Interviewer: What surface of the target does this nanobody cover?

Designer: It covers a face made mostly of beta strands on a WYL domain-containing protein from Paenibacillaceae, where arginines lie among aromatic and other nonpolar side chains. The structures and outcomes we discuss are all computed predictions, untested by experiment.

Interviewer: The target sequence is: MNLSKWIGRDVELIYADADGRLTRRIVRLTRVDEAWAHGFDREKRLPRTFRLDGILAAHPAGVPGGRAQRRLG

The starting nanobody, numbered sequentially along its chain, is: QVQLQESGGGLVQAGGSLRLSCAASGYTVSTNHHGWYRQAPGKEREFVAAIFIDGSTEYADSVKGRFTISRDNAKNTVYLQMNSLKPEDTAVYYCAAFEPGDDDDTEYWGQGTQVTVSS

The two are predicted to dock like this:
Amino acid sequence: MNLSKWIGRDVELIYADADGRLTRRIVRLTRVDEAWAHGFDREKRLPRTFRLDGILAAHPAGVPGGRAQRRLG
Amino acid sequence: QVQLQESGGGLVQAGGSLRLSCAASGYTVSTNHHGWYRQAPGKEREFVAAIFIDGSTEYADSVKGRFTISRDNAKNTVYLQMNSLKPEDTAVYYCAAFEPGDDDDTEYWGQGTQVTVSS
């Protein structure tokens, strides 16, 4: 759980939604609590809140975070 | 039930000012994030401004320095102060509230208020 170091930055998240589907989001993080990450979804241009235990991968936007070894599906 | 009611729209000359109000009922404005969005005929709805629960703000580049989002918790109302209006600001303006959730933040939208800026 290292998201706090990226508060104020655009972060690419791999997130498991309520249906178990994996999605990729680019979010400017504004706050990280013990259970939640809050931010501004850059693509949707909306505030959004994410469960920390639903965040499967995170890295600063523009950095390939495991892209070379896997496919999302 | 959560409801948002916009007011304050109208016809204004270029260079003029308007203040939009978004009266909220069914929740306390300090518990949600809020935004203003606008849609001109034949165009997609676009982001204008947001205010987060912690009071921080975000603005579209096209309005930065001219528009200010704010809230008044005692009146349970969110505002958009629009200064130096241009004809390209003409649109229906929508107030939105975002109740934090699990990536399915509940969205509430007002019905919109027309802003028309004449040259």

Does F98P, in the binder's CDR3 loop, leave affinity intact?

Designer: No, predicted affinity drops. F98 rests against target L46 and P47, and the proline variant cannot be placed reliably. Proline probably sacrifices that nonpolar contact and may distort the backbone.

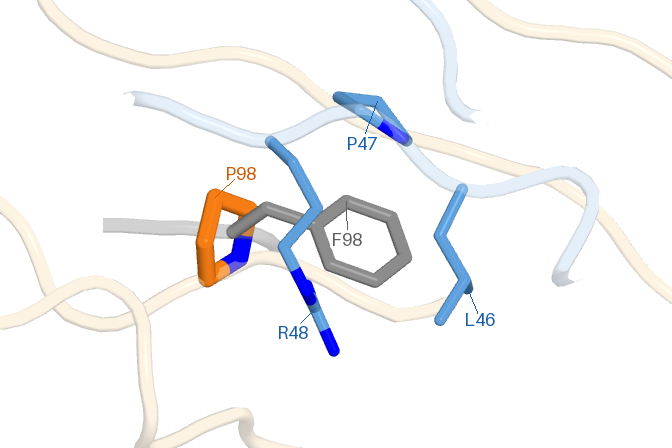
F98P, overlaid on the earlier pose, with the old side chain gray, the new one orange and target L46, P47 and R48 blue. Dashes in these pictures mark polar contacts in a single prediction; the description keeps to bonds found in a majority of the models.

Interviewer: Is binding stronger or weaker with D105T?

Designer: Weaker, as modelled. In CDR3, D105 lies against target R48 and hydrogen bonds to target T49, including its backbone. The variant has no dependable pose, so the cause is uncertain.

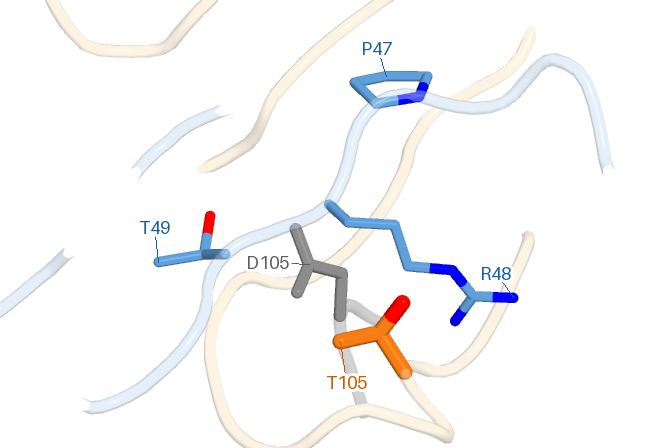
D105T beside target P47, R48 and T49.

Interviewer: With T57W, D102Y and E107Y, would the complex be more or less stable?

Designer: Less stable in the prediction. T57 in CDR2 only grazes target R28. In CDR3, however, D102 hydrogen bonds to target Y15 and forms a salt bridge with target R51, while E107 pairs with target R48. Removing both charges may explain why no convincing pose emerges, but the mutations cannot be judged separately.

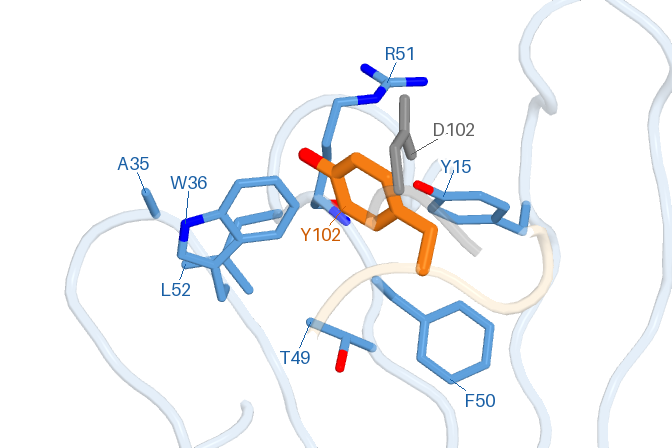
D102Y, overlaid on the earlier pose, near target Y15, W36 and R51.

Interviewer: Does affinity hold up under E58L?

Designer: No, it is predicted to fall. E58 in CDR2 forms salt bridges with target R28 and R42 and touches target F40. Leucine cannot balance those arginines, a likely reason the variant finds no clear placement.

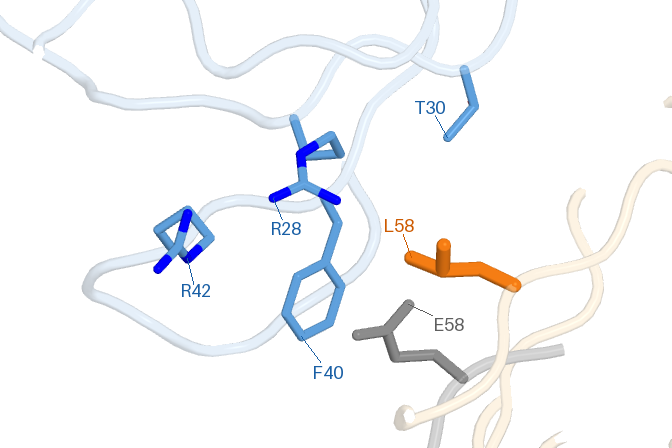
E58L among target R28, F40 and R42.

Interviewer: Pick the word for binding with F52M: stronger or weaker?

Designer: Stronger, by prediction, making this the current lead. F52 in CDR2 covers target T30, G39, F40 and P47. Methionine keeps all but target F40, which binder A50 now meets. A flexible nonpolar chain may fit this patch more easily than a rigid ring.

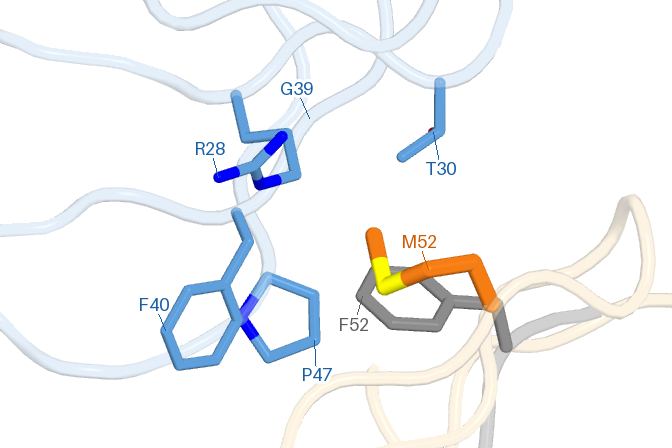
F52M against target T30, G39, F40 and P47.

Interviewer: Would adding H33Q and G101I make the complex more or less stable?

Designer: About equally stable, as computed, so neither is kept. In the current lead, H33 in CDR1 touches target H38 and P47, hydrogen bonding to the former. Glutamine retains only the proline contact, and CDR3 position 101 stays marginal. Binder E58 gains packing against target R28 while M52 loses target G39, so the changes may offset each other.

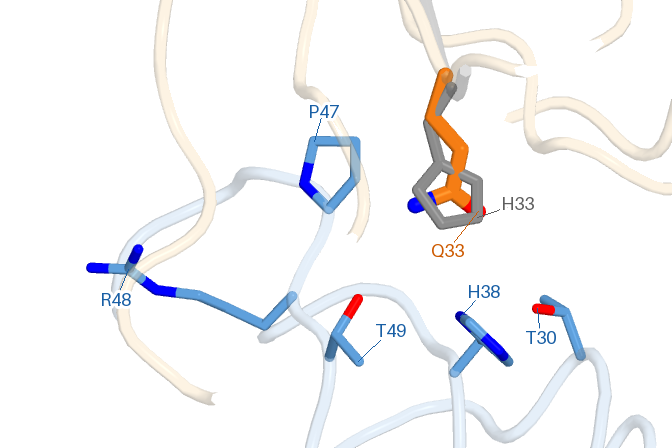
H33Q near target H38 and P47.

Interviewer: Does H33N leave affinity intact?

Designer: Predicted affinity actually increases, and this becomes the current lead. Asparagine keeps target P47 and gives up target H38, while binder E58 settles against target R28. The histidine's hydrogen bond seems dispensable, but glutamine makes similar contacts, so they do not explain the gain.

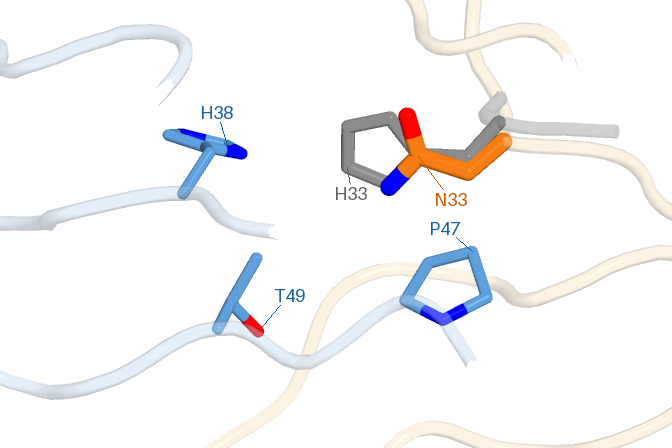
H33N near target H38, P47 and T49.

Interviewer: Stronger or weaker binding with E58Y and G101L?

Designer: Much weaker, the prediction says. G101 only skims target W36, whereas E58 pairs with target R28 and R42. The variant has no trustworthy pose. Given E58L, I suspect the lost charge, though the leucine may contribute.

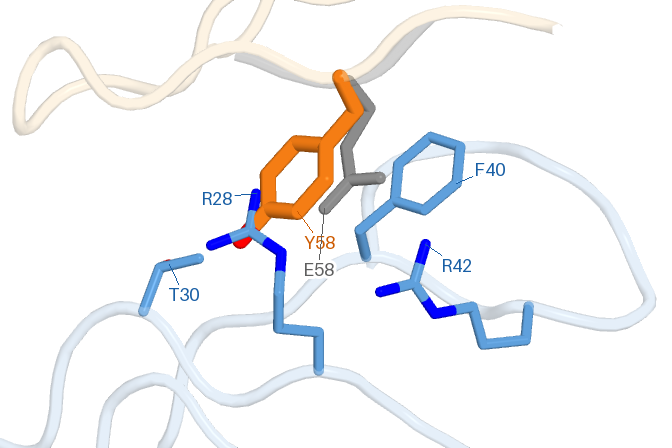
E58Y among target R28, F40 and R42.

Interviewer: If D54L and D103M go in, is the complex more or less stable?

Designer: Far less stable, as modelled. D54 in CDR2 hardly reaches target T30. D103 in CDR3, which pairs with target R25 in the starting design, only brushes target R48 in the current lead. Leucine now meets target R31, and methionine meets target Y15 and D17. The added contacts don't explain the loss, though nonpolar groups may sit poorly beside those charges.

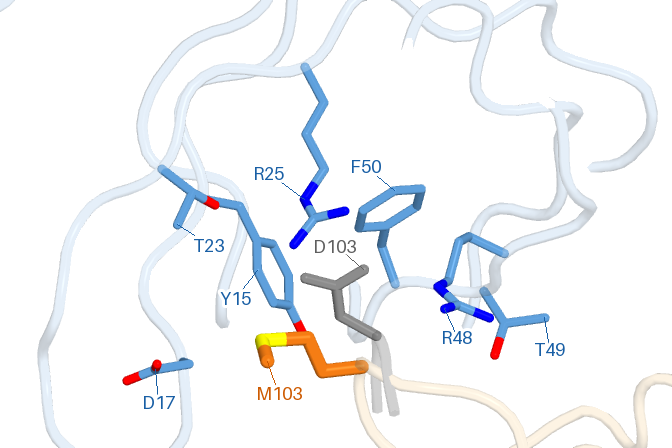
D103M near target Y15, D17, R25 and R48.

Interviewer: Is affinity preserved with G101W and D103Y?

Designer: No, computed affinity drops. Tryptophan finds no lasting contact where glycine skims target W36. Tyrosine reaches further than aspartate, touching target Y15 and A18, while its backbone hydrogen bonds to target R48. Bulk at 101 might hinder the loop, but this pair doesn't isolate that.

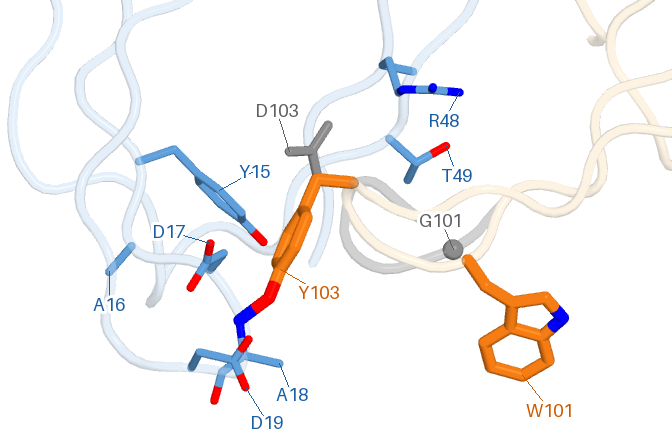
D103Y and G101W near target Y15, A18 and R48.

Interviewer: Which describes binding with D103Y and D105P, stronger or weaker?

Designer: Far stronger in the prediction, and both enter the current lead. Position 103 goes from marginal contact to nestling among target Y15, T23, R25, R48 and F50. The tyrosine hydrogen bonds to target R25, and its backbone to target R48 and T49. P105 trades aspartate's bonds to target T49 for packing against target L46, and binder D102 gains a bond to the backbone of target A18. Proline may hold the loop in a shape that seats its neighbours, although neither mutation appears alone.

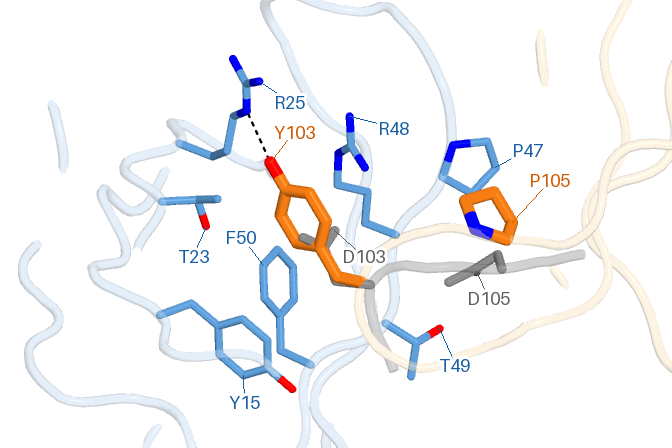
D103Y and D105P with target Y15, T23, R25, R48, T49 and F50.

Interviewer: Would D102N make the complex more or less stable?

Designer: Much less stable, by prediction. D102 pairs with target R51, hydrogen bonds to target Y15 and A18, and touches target D17 and W36. Asparagine makes only a backbone bond to target T49, and binder Y103 and P105 lose contacts too. The two side chains are similar in size, which suggests the charged carboxylate anchors the loop.

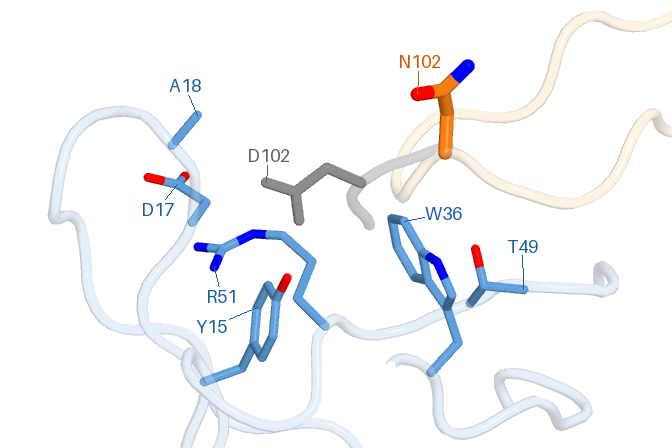
D102N among target Y15, A18, T49 and R51.

Interviewer: Do N33Y, Y103D and E107Q leave affinity intact?

Designer: No, predicted affinity falls sharply. Y33 keeps target P47 and adds a hydrogen bond to target H38, while position 107 stays peripheral. D103 forms salt bridges with target R25 and R48 but loses tyrosine's backbone bonds and most of its packing, and binder D102 loses its bond to target A18. Charge pairing apparently cannot replace that fit, though the blame may be shared.

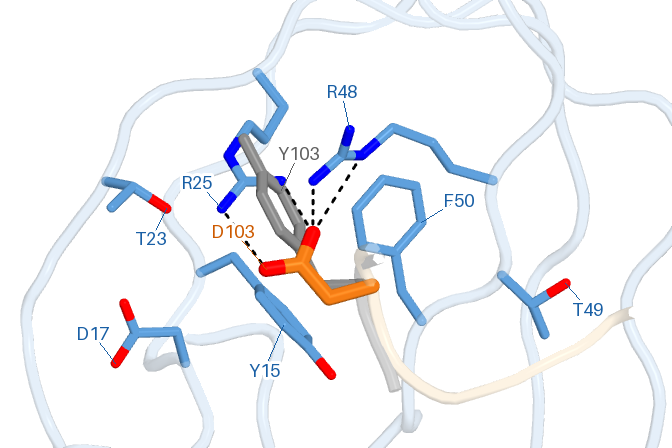
Y103D near target Y15, R25 and R48.

Interviewer: Is P105V a stronger or weaker binder?

Designer: Far weaker, as computed. Valine leans on target R48 where proline meets target L46, and binder T57 loses a backbone bond to target R28. Both residues are small and nonpolar, so proline's ring and its backbone constraint probably matter.

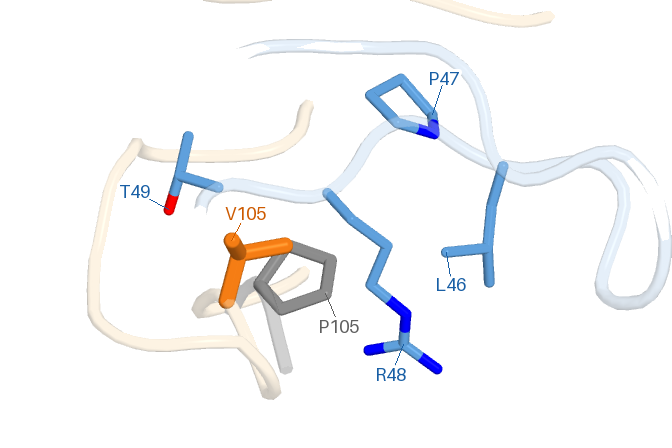
P105V beside target L46 and R48.

Interviewer: With N33F, Y103Q and E107Q, is the complex more or less stable?

Designer: More stable in the prediction, so all three join the current lead. F33 extends beyond target P47 to target H38 and T49, and binder I53 also meets that histidine. Q103 preserves tyrosine's hydrogen bonds and adds one to target T23, despite less packing. Q107 remains peripheral, and D102 loses packing against target R51 but keeps the salt bridge. Broader coverage at 33 and polar bonding at 103 could both help, but neither is isolated.

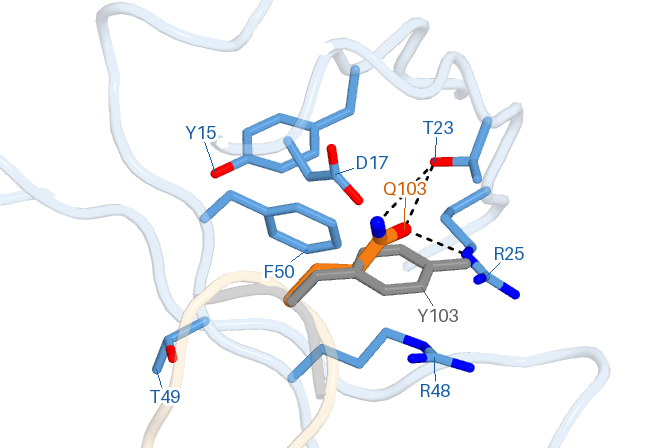
Y103Q among target Y15, T23, R25 and F50.

Interviewer: Does affinity hold with E58W, D102V and P105V?

Designer: No, it is expected to drop steeply. These remove the salt bridges to target R28, R42 and R51 along with the proline against target L46, and no reliable pose remains. That agrees with the single mutations at these positions.

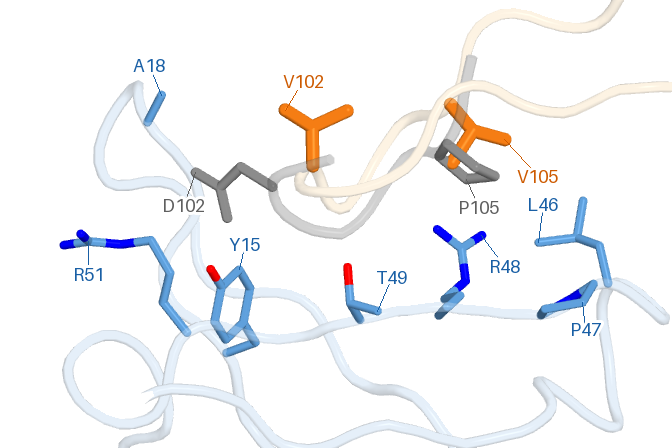
D102V and P105V near target Y15, L46 and R51.

Interviewer: Stronger or weaker for S56N?

Designer: Neither; predicted binding is about equal, and serine stays. In CDR2, asparagine makes fuller contact with target T30, and binder D54 gains a hydrogen bond there, but I53 loses target H38. It looks like an even trade.

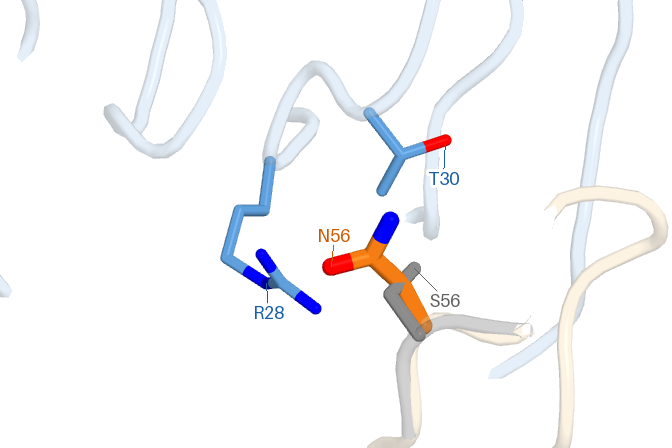
S56N beside target R28 and T30.

Interviewer: Would D54Y, F98V and P105T give a more or less stable complex?

Designer: Far less stable, as modelled. D54 scarcely meets target T30, but F98 and P105 both press on target L46, with F98 also covering target P47. Disturbing that patch is a plausible cause, though without a credible pose I cannot divide the blame.

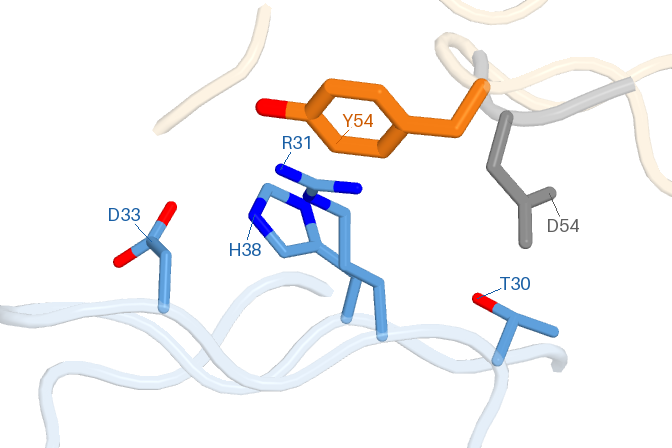
D54Y near target T30, R31 and H38.

Interviewer: Do P105T and Q107N leave affinity intact?

Designer: No, predicted affinity drops. Threonine gives up target L46 and only grazes target P47, position 107 loses its faint contact, and binder Q103 no longer rests against target T23. This again fits a role for proline in shaping the loop, although two mutations are involved.

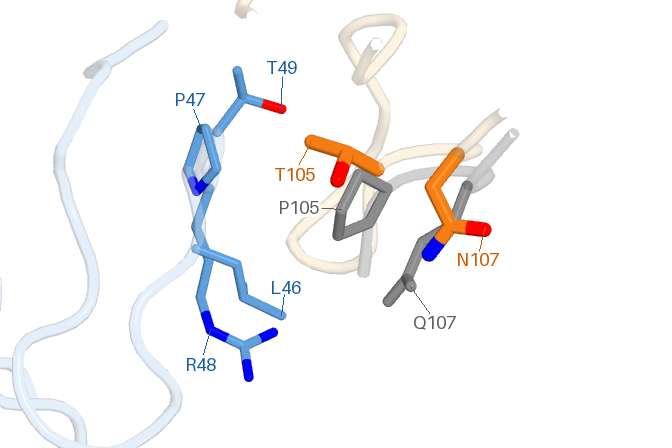
P105T and Q107N near target L46, P47 and R48.

Interviewer: Which design comes out best overall?

Designer: The one carrying H33F, F52M, D103Q, D105P and E107Q relative to the start. It is predicted to bind far better than the starting nanobody, with a confidently modelled interface.

Its sequence is: QVQLQESGGGLVQAGGSLRLSCAASGYTVSTNFHGWYRQAPGKEREFVAAIMIDGSTEYADSVKGRFTISRDNAKNTVYLQMNSLKPEDTAVYYCAAFEPGDQDPTQYWGQGTQVTVSS

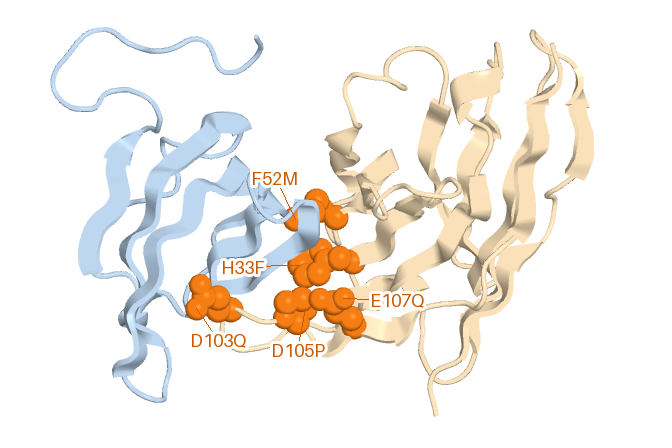
The final complex, with the target pale blue, the binder pale orange and side chains that differ from the start as orange spheres.

Interviewer: So what does this target want from a binder?

Designer: The predictions favor acidic side chains at two particular places: E58 against target R28 and R42, and D102 against target R51 and Y15. They also favor nonpolar cover around target F40, L46 and P47. That comes from flexible M52, aromatic F98 and the ring of P105, with F33 fitting as part of a combination. Framework F47 rests on target F40 and R45, and Y37 bonds to that arginine's backbone, though no variant probes either.

At binder position 103, the best predicted designs carry glutamine or tyrosine alongside P105, hydrogen bonding to target R25 while the backbone bonds to target R48 and T49. Position 56 appears more tolerant, and 107 ends up at the fringe.

The predictions argue against neutralizing 58 or 102, giving up the aromatic ring at 98, or replacing proline at 105 with valine or threonine. They also caution against judging a mutation by its new contacts alone, since extra packing or salt bridges can accompany weaker predicted binding.